# Side-chain recognition of SixA by a minibinder

The target was the bacterial phosphohistidine phosphatase SixA.

Target sequence: MQHGLAVDKAEDPERPLSEVGIHQTKKIANILLKSKIPISAIFHSGKLRAAQTADIVARTKNLDAATMIEGLSPNDEVTLLSQNLDTCHALYVGHLPHLEKLASYLLSGKVDVSVVKFQNSGVLCLEKEVDQYLIRWLLIQELTVYK

Starting binder sequence: SSEEEDEELFQIYLLFLMHRQWELRKARAKGGSPATRAEIARAEREIRVAEAKLAELRARAAQ

Structure prediction before any mutation:
């Protein structure tokens, strides 16, 4: 999952979720809840925008608090996380360009191939079958004008 | 708005349907145990419910 829309660093150096980012993340989380998509654990990078995104999903799904892990930062090597993807029904909240590179690596073995485009609050579901990852679905919220 | 609520409901039931169809495919690839047959029957019921809801939402959008 890519973190929700955050405020610009010029507005707030901590880059919390914007009001739009909170609203869109809550809509995605409600879709995951009501679609009965299994989530048993939530992990995030520790950046405020990722932690806030993960917290919205955890609260909506009535799960334990999300856990900070290494390997989800915007410029982390994909191998830091890819070697530790053994938690069943885990949700990982991270950043671009890392999530797009990680998806490309898991699906094709290459980090420099564009395979999936994320949006803020977007969720990609991958399944590991024997020796490879396959896409199950991509959930992106089309940006609704906040009214 | 009711239009935004219907769009969200459509996304919910579409994703629900896709996940149940995947579960059904996985269950059918297993052996024919009583537990597996119950899993198939549950997935088939849930698929019918989701398809009916999606048809209802499509009909409302055409009004």
């Amino acid at each position: 999952m890519q973190h929700g829309l955050a405020v610009d660093k010029a507005e707030d150096p901590e880059r919390p979720l914007s009001e739009v980012g909170i609203h869109q993340t809550k809509k995605i989380a409600n879709i995951l809840l009501k679609s009965k998509i299994p989530i048993s654990a939530i992990f995030h990078s520790g950046k405020l925008r990722a932690a806030q995104t993960a917290d919205i999903v955890a609260r909506t799904k009535n799960l334990d608090a999300a856990t900070m892990i290494e390997g989800l930062s915007p410029n982390d090597e994909v191998t830091l996380l890819s070697q530790n993807l053994d938690t069943c029904h885990a949700l990982y909240v991270g950043h671009l360009p890392h999530l797009e590179k990680l998806a490309s690596y898991l699906l094709s073995g290459k980090v420099d191939v564009s395979v999936v485009k994320f949006q803020n609050s977007g969720v990609l579901c991958l399944e590991k079958e024997v020796d490879q990852y396959l896409i199950r679905w991509l959930l992106i919220q089309e940006l609704t004008v906040y009214k | 708005s009711s239009e935004e609520e219907d769009e969200e409901l459509f996304q919910i039931y579409l994703l629900f349907l896709m996940h149940r169809q995947w579960e059904l495919r996985k269950a059918r690839a297993k052996g024919g145990s009583p537990a597996t047959r119950a899993e198939i029957a549950r997935a088939e019921r849930e698929i019918r419910v989701a398809e009916a809801k999606l048809a209802e939402l499509r009909a409302r959008a055409a009004q």

All structures and effects on binding described here are computed predictions, not measurements, and may be mistaken.

Trial 1. When it came to L15T+K26H, predicted binding to the target became far worse. Both positions lay on the binder's first helix. Leu15 had rested against the target's Ser35, Ile37 and Trp137, but the shorter, more polar threonine did not reach Trp137. Binder Lys26 had formed salt bridges with the target's Glu127 and Glu129, whereas histidine only touched and hydrogen-bonded to Glu127. The pose shifted, and either lost interaction could have been responsible. The starting design remained the running best.

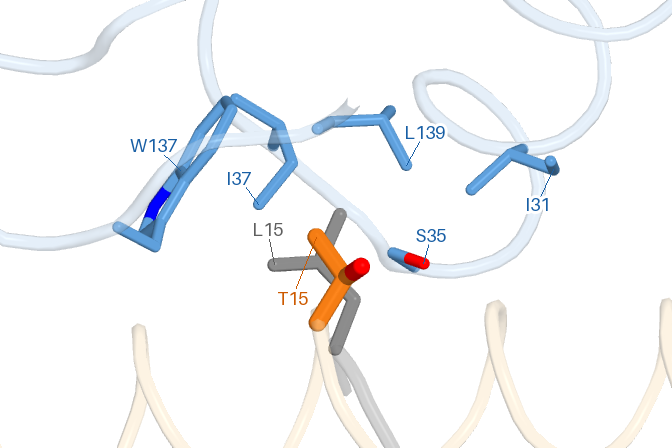
L15T near the target's Ser35, Ile37 and Trp137, with the old side chain in gray, the new one in orange and target residues in blue. Here and below, any dashes link polar atoms that lie close in one sampled model; the text follows the consensus of the predictions, so the two can differ.

Trial 2. With E8S+F16Y+W22V in place, the binder was predicted to underperform the running best by a wide margin. Along the first helix, Glu8 had hydrogen-bonded to the target's Asn30, Phe16 had lain against Ser35 and Lys36, and Trp22 had met Glu127 and Arg136. The variant could not be placed reliably, so its contacts were unknown. Valine has neither the broad face nor the hydrogen-bond donor of tryptophan, a plausible cost, though the mutations were not separated.

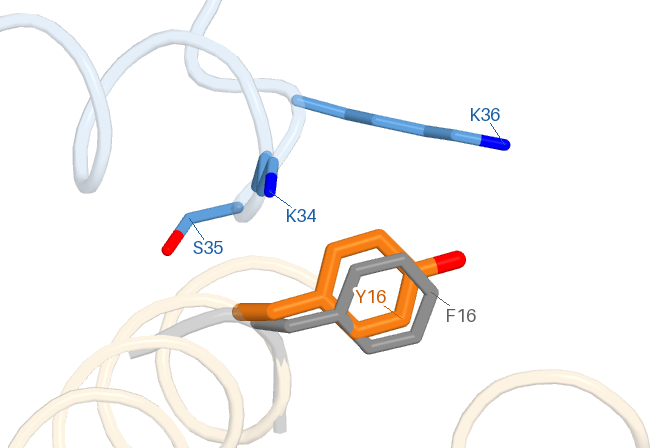
F16Y beside the target's Lys34, Ser35 and Lys36, with the variant laid onto the earlier pose.

Trial 3. With the running best as the baseline, E8Y+Q11N lowered predicted affinity. Binder Tyr8 kept the hydrogen bond to the target's Asn30, added one to the backbone of Lys27, and leaned on Lys27, Ile31 and Thr144. Asn11, shorter than the glutamine it replaced, left the target's Ile31 for Leu143, bonding to its backbone. Binder Arg20 also gained a bond to the backbone of target Ser35. These richer contacts did not explain the decline.

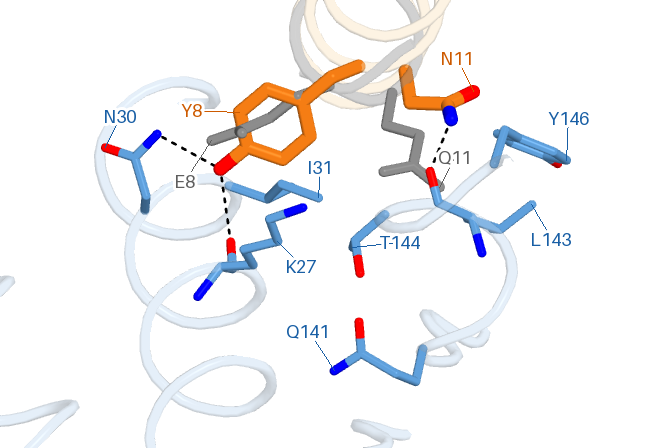
E8Y+Q11N among the target's Lys27, Asn30, Ile31, Leu143 and Thr144.

Trial 4. In the F16Y+R20Y variant, the binder's modelled hold on the target was stronger. Tyr16 lay against the target's Ser35 and Lys36 as phenylalanine had. One helical turn along, Arg20 had grazed both residues, and Tyr20 grazed only Lys36. Removing a positive charge near that lysine may have helped. Elsewhere, binder Gln11 reached target Leu143, Trp22 reached Leu134, and the backbone of His19 bonded to Arg136, although Lys26 lost its salt bridge to Glu129. This variant became the running best.

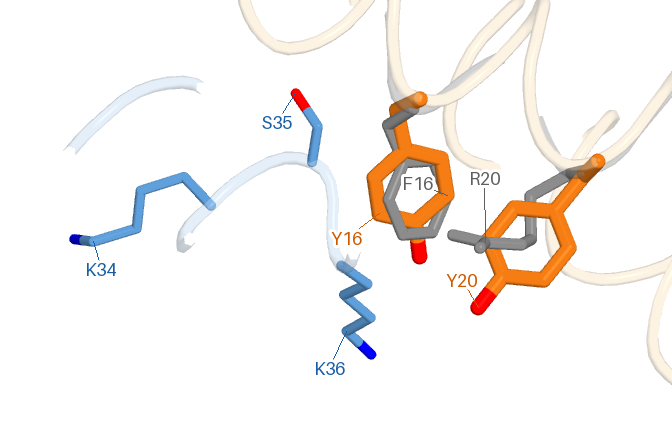
F16Y+R20Y beside the target's Lys34, Ser35 and Lys36.

Trial 5. L17R+A43L appeared to improve predicted binding. Neither position 17, on the binder's first helix, nor position 43, on its second, touched the target consistently before or after, so contacts offered no explanation. Arginine tolerates solvent better than leucine, and leucine can fill more space between helices than alanine, so an effect on the binder's own fold was conceivable. Both mutations were carried forward.

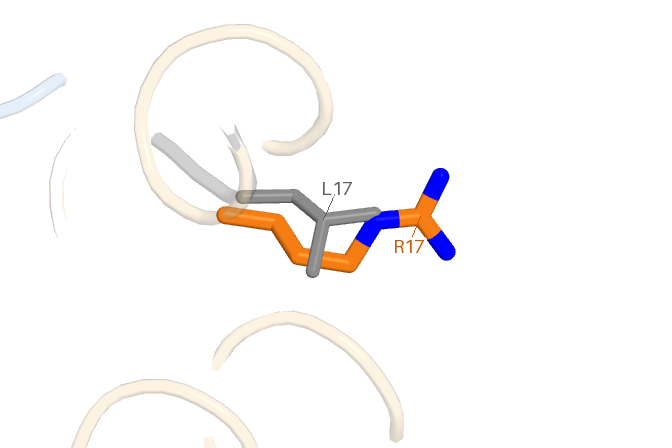
L17R, with no target residue close enough to be drawn.

Trial 6. Applied to the running best, E8Q+I12L strongly disfavored binding in the model. Binder Glu8 had touched the target's Lys27 and hydrogen-bonded to Asn30. Ile12 had fitted against Ile31 and Lys34 on the same target helix, with its backbone bonded to Ser35. No dependable pose emerged for the variant. Both mutations preserved size, which suggested that the charge at position 8 or the branching at position 12 mattered.

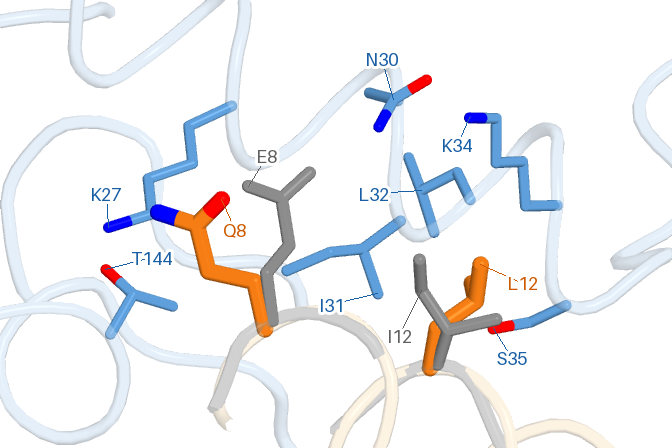
E8Q+I12L near the target's Lys27, Asn30, Ile31, Lys34 and Ser35, with the variant laid onto the earlier pose.

Trial 7. As for Y16T+W22E, computed binding became much worse. Binder Tyr16 had covered the target's Ser35 and Lys36, while Trp22 had lain across the strand residues Leu134, Ile135 and Arg136 and hydrogen-bonded to Glu127. The binder now adopted another pose, with Thr16 bonded to target Gln52 and Glu22 lacking a lasting partner. Removing both rings probably left too little to hold the original site, where a glutamate would also have faced the target's acidic Glu127.

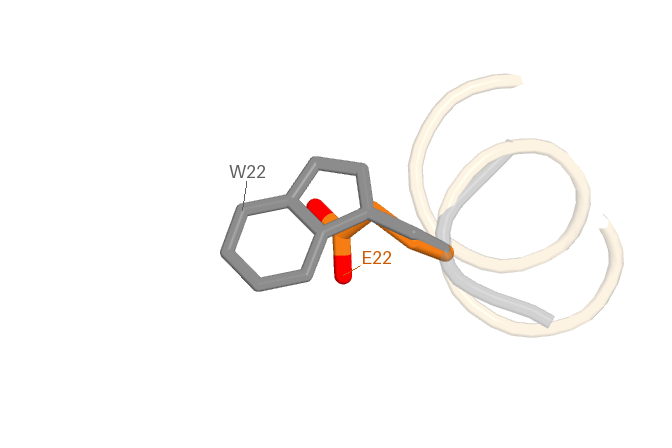
W22E, with the old binder laid onto the new pose and no target residue close enough to be drawn.

Trial 8. With Q11M+Y16L in place, the binder was expected to underperform the running best. Met11 kept glutamine's contact with the target's Leu143 and added Ile31, a reasonable setting for a nonpolar chain. Leu16 still met target Ser35 and Lys36. Binder Ala61 reached target Tyr146, but Tyr20 lost touch with Lys36. A flat ring at position 16 may have suited that edge of the site better, although methionine could equally have been the liability.

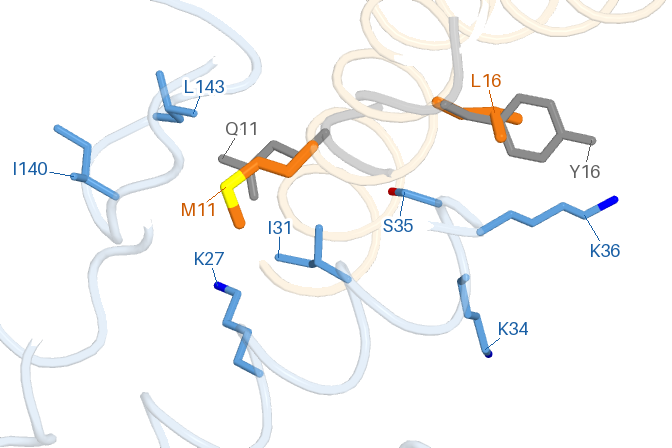
Q11M+Y16L near the target's Ile31, Ser35, Lys36 and Leu143.

Trial 9. Relative to the running best, E7D+W22S sharply lowered predicted affinity. Binder Glu7 had only brushed the target's Tyr146 and Lys147, and Asp7 made no stable contact. Ser22 merely skimmed target Glu127 and Arg136, giving up tryptophan's hydrogen bond and its coverage of the strand. Arg136 also lost its hydrogen bonds with binder His19 and its salt bridge with Glu23, and now lay near the like-charged binder Arg25. The tryptophan was the likelier cause, since it seemed to support this whole polar network.

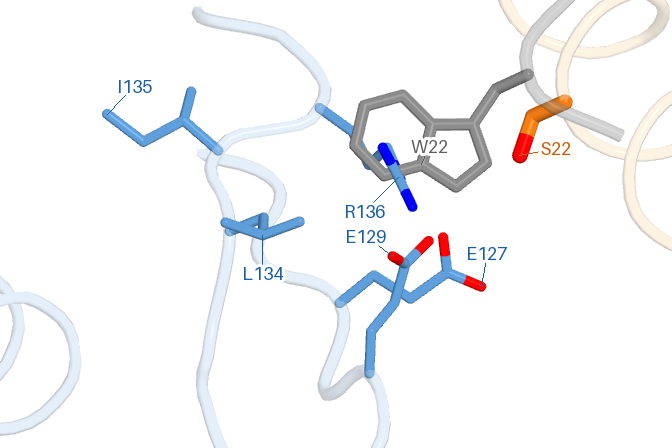
W22S facing the target's Glu127, Leu134, Ile135 and Arg136.

Trial 10. In the L9E+H19D variant, the binder's predicted grip was weaker. Position 9 stayed clear of the target. Binder His19 had nestled against the target's Ile37 and Pro38 and hydrogen-bonded to Arg136. Asp19 formed a salt bridge with Arg136 and a hydrogen bond with Trp137, but lost Pro38. Binder Trp22 drew closer to target Glu127, while Lys26 loosened from it and Tyr20 left Lys36. The new ion pair may not have repaid the cost of putting a carboxylate beside nonpolar residues.

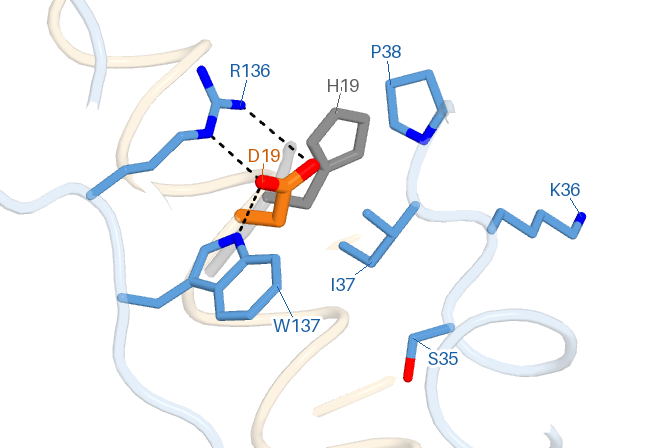
H19D among the target's Ile37, Pro38, Arg136 and Trp137.

Trial 11. Q11N+R25K appeared to impair modelled binding. Binder Gln11 had rested on the target's Leu143, whereas Asn11 made only glancing contact with Ile31, Ser35 and Thr144. Binder Arg25 had formed a salt bridge with target Glu129, but lysine found no regular partner despite carrying the same charge. Both replacements plausibly fell short in reach. Asn11 had now featured in two setbacks, though never alone.

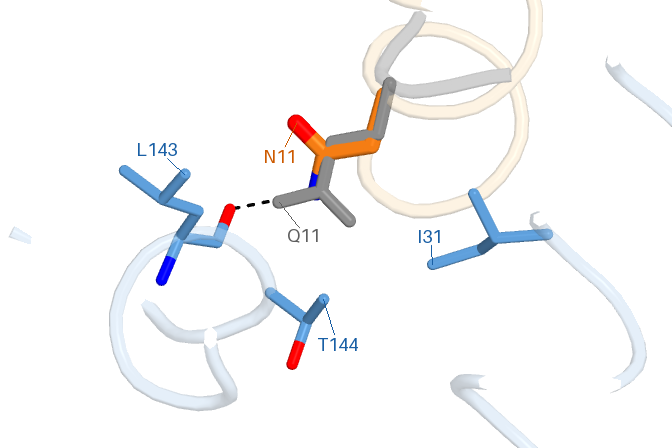
Q11N near the target's Ile31, Leu143 and Thr144.

Trial 12. Applied to the running best, E7R+Y16F+E23D favored predicted binding. Binder Arg7 replaced glutamate's marginal contacts with a salt bridge to the target's Glu142, a natural partner for a long cationic chain. The restored Phe16 still covered target Ser35 and Lys36, and Asp23, like Glu23, paired with Arg136 while sitting near the like-charged Glu127. Binder His19 now leaned on Arg136 and moved its side-chain hydrogen bond from that residue to Trp137, and Tyr20 bonded to the backbone of Lys36. The new salt bridge was an attractive but unproven explanation. All three mutations were carried forward.

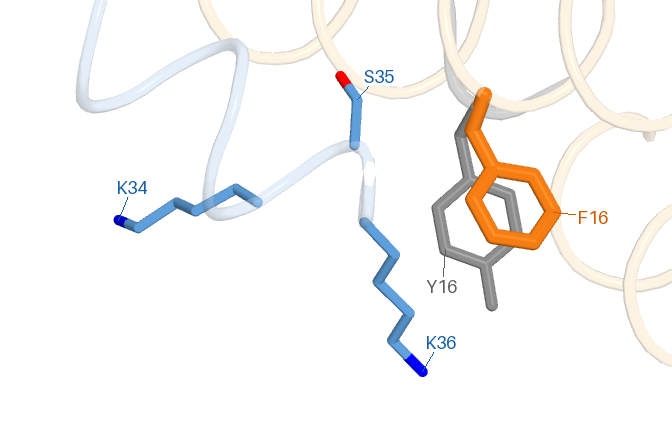
Y16F beside the target's Lys34, Ser35 and Lys36.

Trial 13. When it came to L15Q+F16K, computed binding deteriorated greatly. Binder Leu15 and Phe16 had together covered the target's Ser35, Lys36, Ile37 and Trp137. The variant settled elsewhere, with Gln15 among target Ile22, Gln52, Asp55 and Ile56, and Lys16 making no persistent contact. Polar side chains presumably removed the hydrophobic center of the interface, and Lys16 would have brought a positive charge near target Lys36.

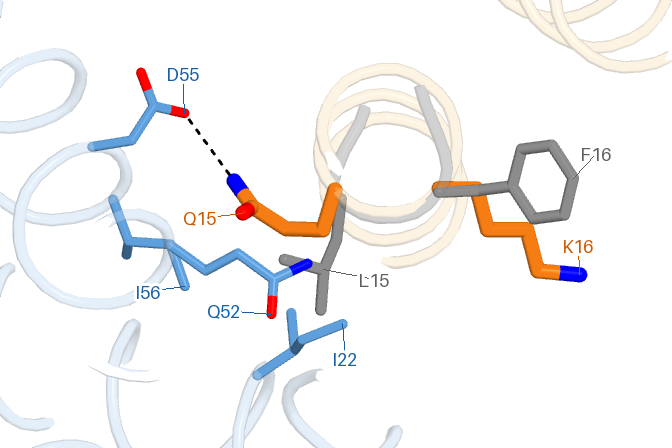
L15Q+F16K with the target's Ile22, Gln52, Asp55 and Ile56, the old binder being laid onto the new pose.

Trial 14. With E8W+M18E in place, the binder was predicted to fall far short of the running best. Binder Glu8 had by now only skirted the target's Lys27, Asn30 and Ile31, and Met18 had lightly touched Arg136 and Trp137. In a changed pose, Trp8 lay against target Ile22, His23 and Lys26, and Glu18 was unengaged. Even light contacts may have constrained the site, with bulk at position 8 or charge beside Trp137 poorly tolerated.

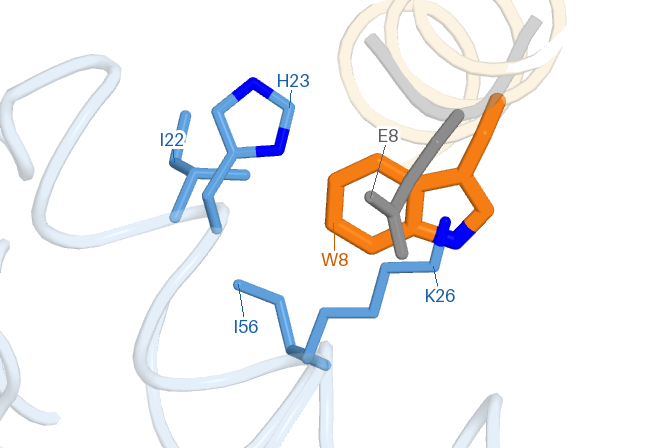
E8W near the target's Ile22, His23 and Lys26, with the old binder laid onto the new pose.

Trial 15. Against the running best, E8H+I12W greatly lowered expected affinity. Of glutamate's faint contacts, binder His8 retained only target Lys27. Trp12 kept isoleucine's partners, the target's Ile31 and Lys34, and the backbone bond to Ser35, while binder Leu15 gained contact with Ile31. So little change did not account for the drop, though the large indole may have fitted the target helix less well.

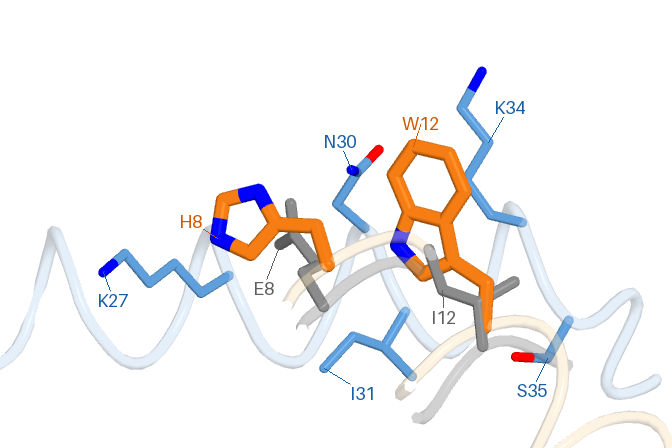
E8H+I12W near the target's Lys27, Ile31, Lys34 and Ser35.

Trial 16. In the I12V+L15F variant, the binder's computed hold was much weaker. The smaller Val12 kept target Lys34 and the backbone bond to Ser35 but lost Ile31. Phe15 retained target Trp137 and exchanged Ser35 and Ile37 for Ile31 and Leu139, while binder Arg7 gained contact with target Val145. Both replacements were hydrophobic, which suggested that this patch required a particular shape as well as nonpolar surface.

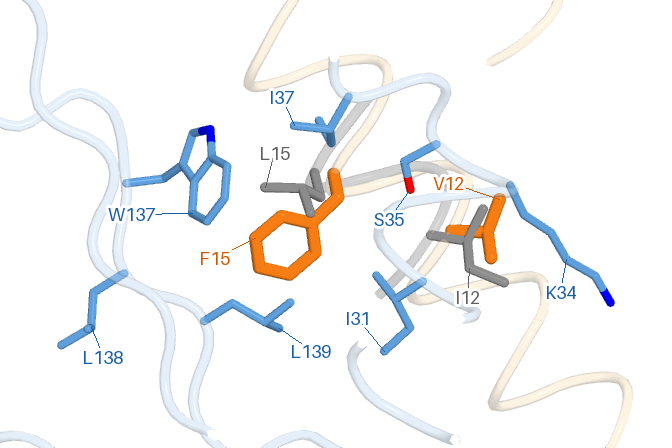
I12V+L15F among the target's Ile31, Lys34, Ile37, Trp137 and Leu139.

Trial 17. F16Y+M18Q+H19S appeared to impair predicted binding severely. Binder Tyr16 kept the usual contacts with target Ser35 and Lys36, and Gln18 gained a hydrogen bond to the backbone of Arg136. Ser19 bonded to Arg136 but gave up histidine's close fit against Ile37, Pro38 and Arg136 and its bond to Trp137. Binder Tyr20 lost its bond to Lys36, and Asp23 moved away from Glu127. Since Tyr16 had been tolerated earlier, suspicion fell on the other mutations, especially the loss of the histidine ring.

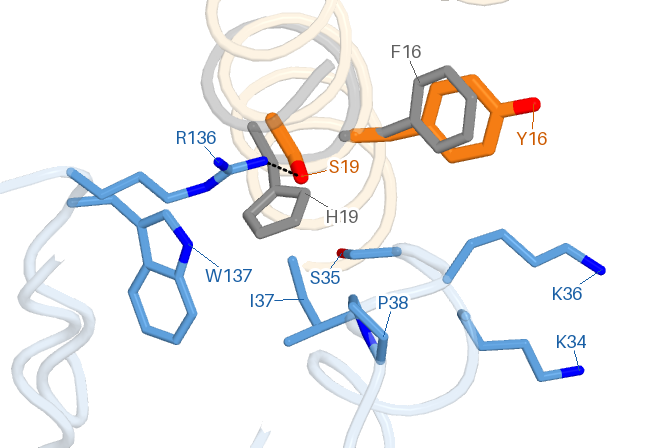
F16Y+H19S near the target's Ser35, Lys36, Ile37, Pro38, Arg136 and Trp137.

The best design overall was that of trial 12, which differed from the start by E7R+L17R+R20Y+E23D+A43L. It was predicted to bind far better than the starting design, through a confidently modelled interface.

Final binder sequence: SSEEEDRELFQIYLLFRMHYQWDLRKARAKGGSPATRAEIARLEREIRVAEAKLAELRARAAQ

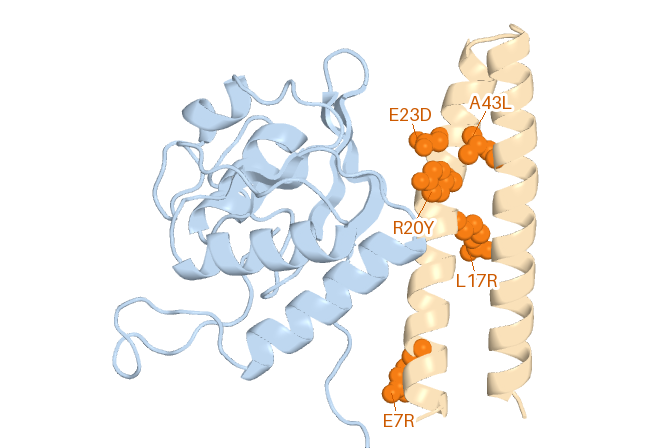
The final complex, with the target in pale blue, the binder in pale orange and side chains that differ from the start as orange spheres.

The predictions favored a single binder helix with a closely fitted nonpolar center: Ile12 against the target's Ile31 and Lys34, Leu15 against Ser35, Ile37 and Trp137, and an aromatic ring at position 16 over Ser35 and Lys36. Further along, they favored rings that could also hydrogen-bond, with His19 between target Pro38 and Trp137, Tyr20 at Lys36, and Trp22 across Leu134 to Arg136, within reach of Glu127 and Glu129. At the margins, binder Arg7, Asp23 and Lys26 complemented the charges of target Glu142, Arg136 and Glu127, respectively.

Because mutations always came in groups, these preferences were inferences. The predictions argued against reshaping positions 12 and 15, removing the rings at 16, 19 or 22, and replacing Glu8, Gln11 or Met18 merely because their contacts looked modest. Added hydrogen bonds or salt bridges did not rescue variants that gave up close packing.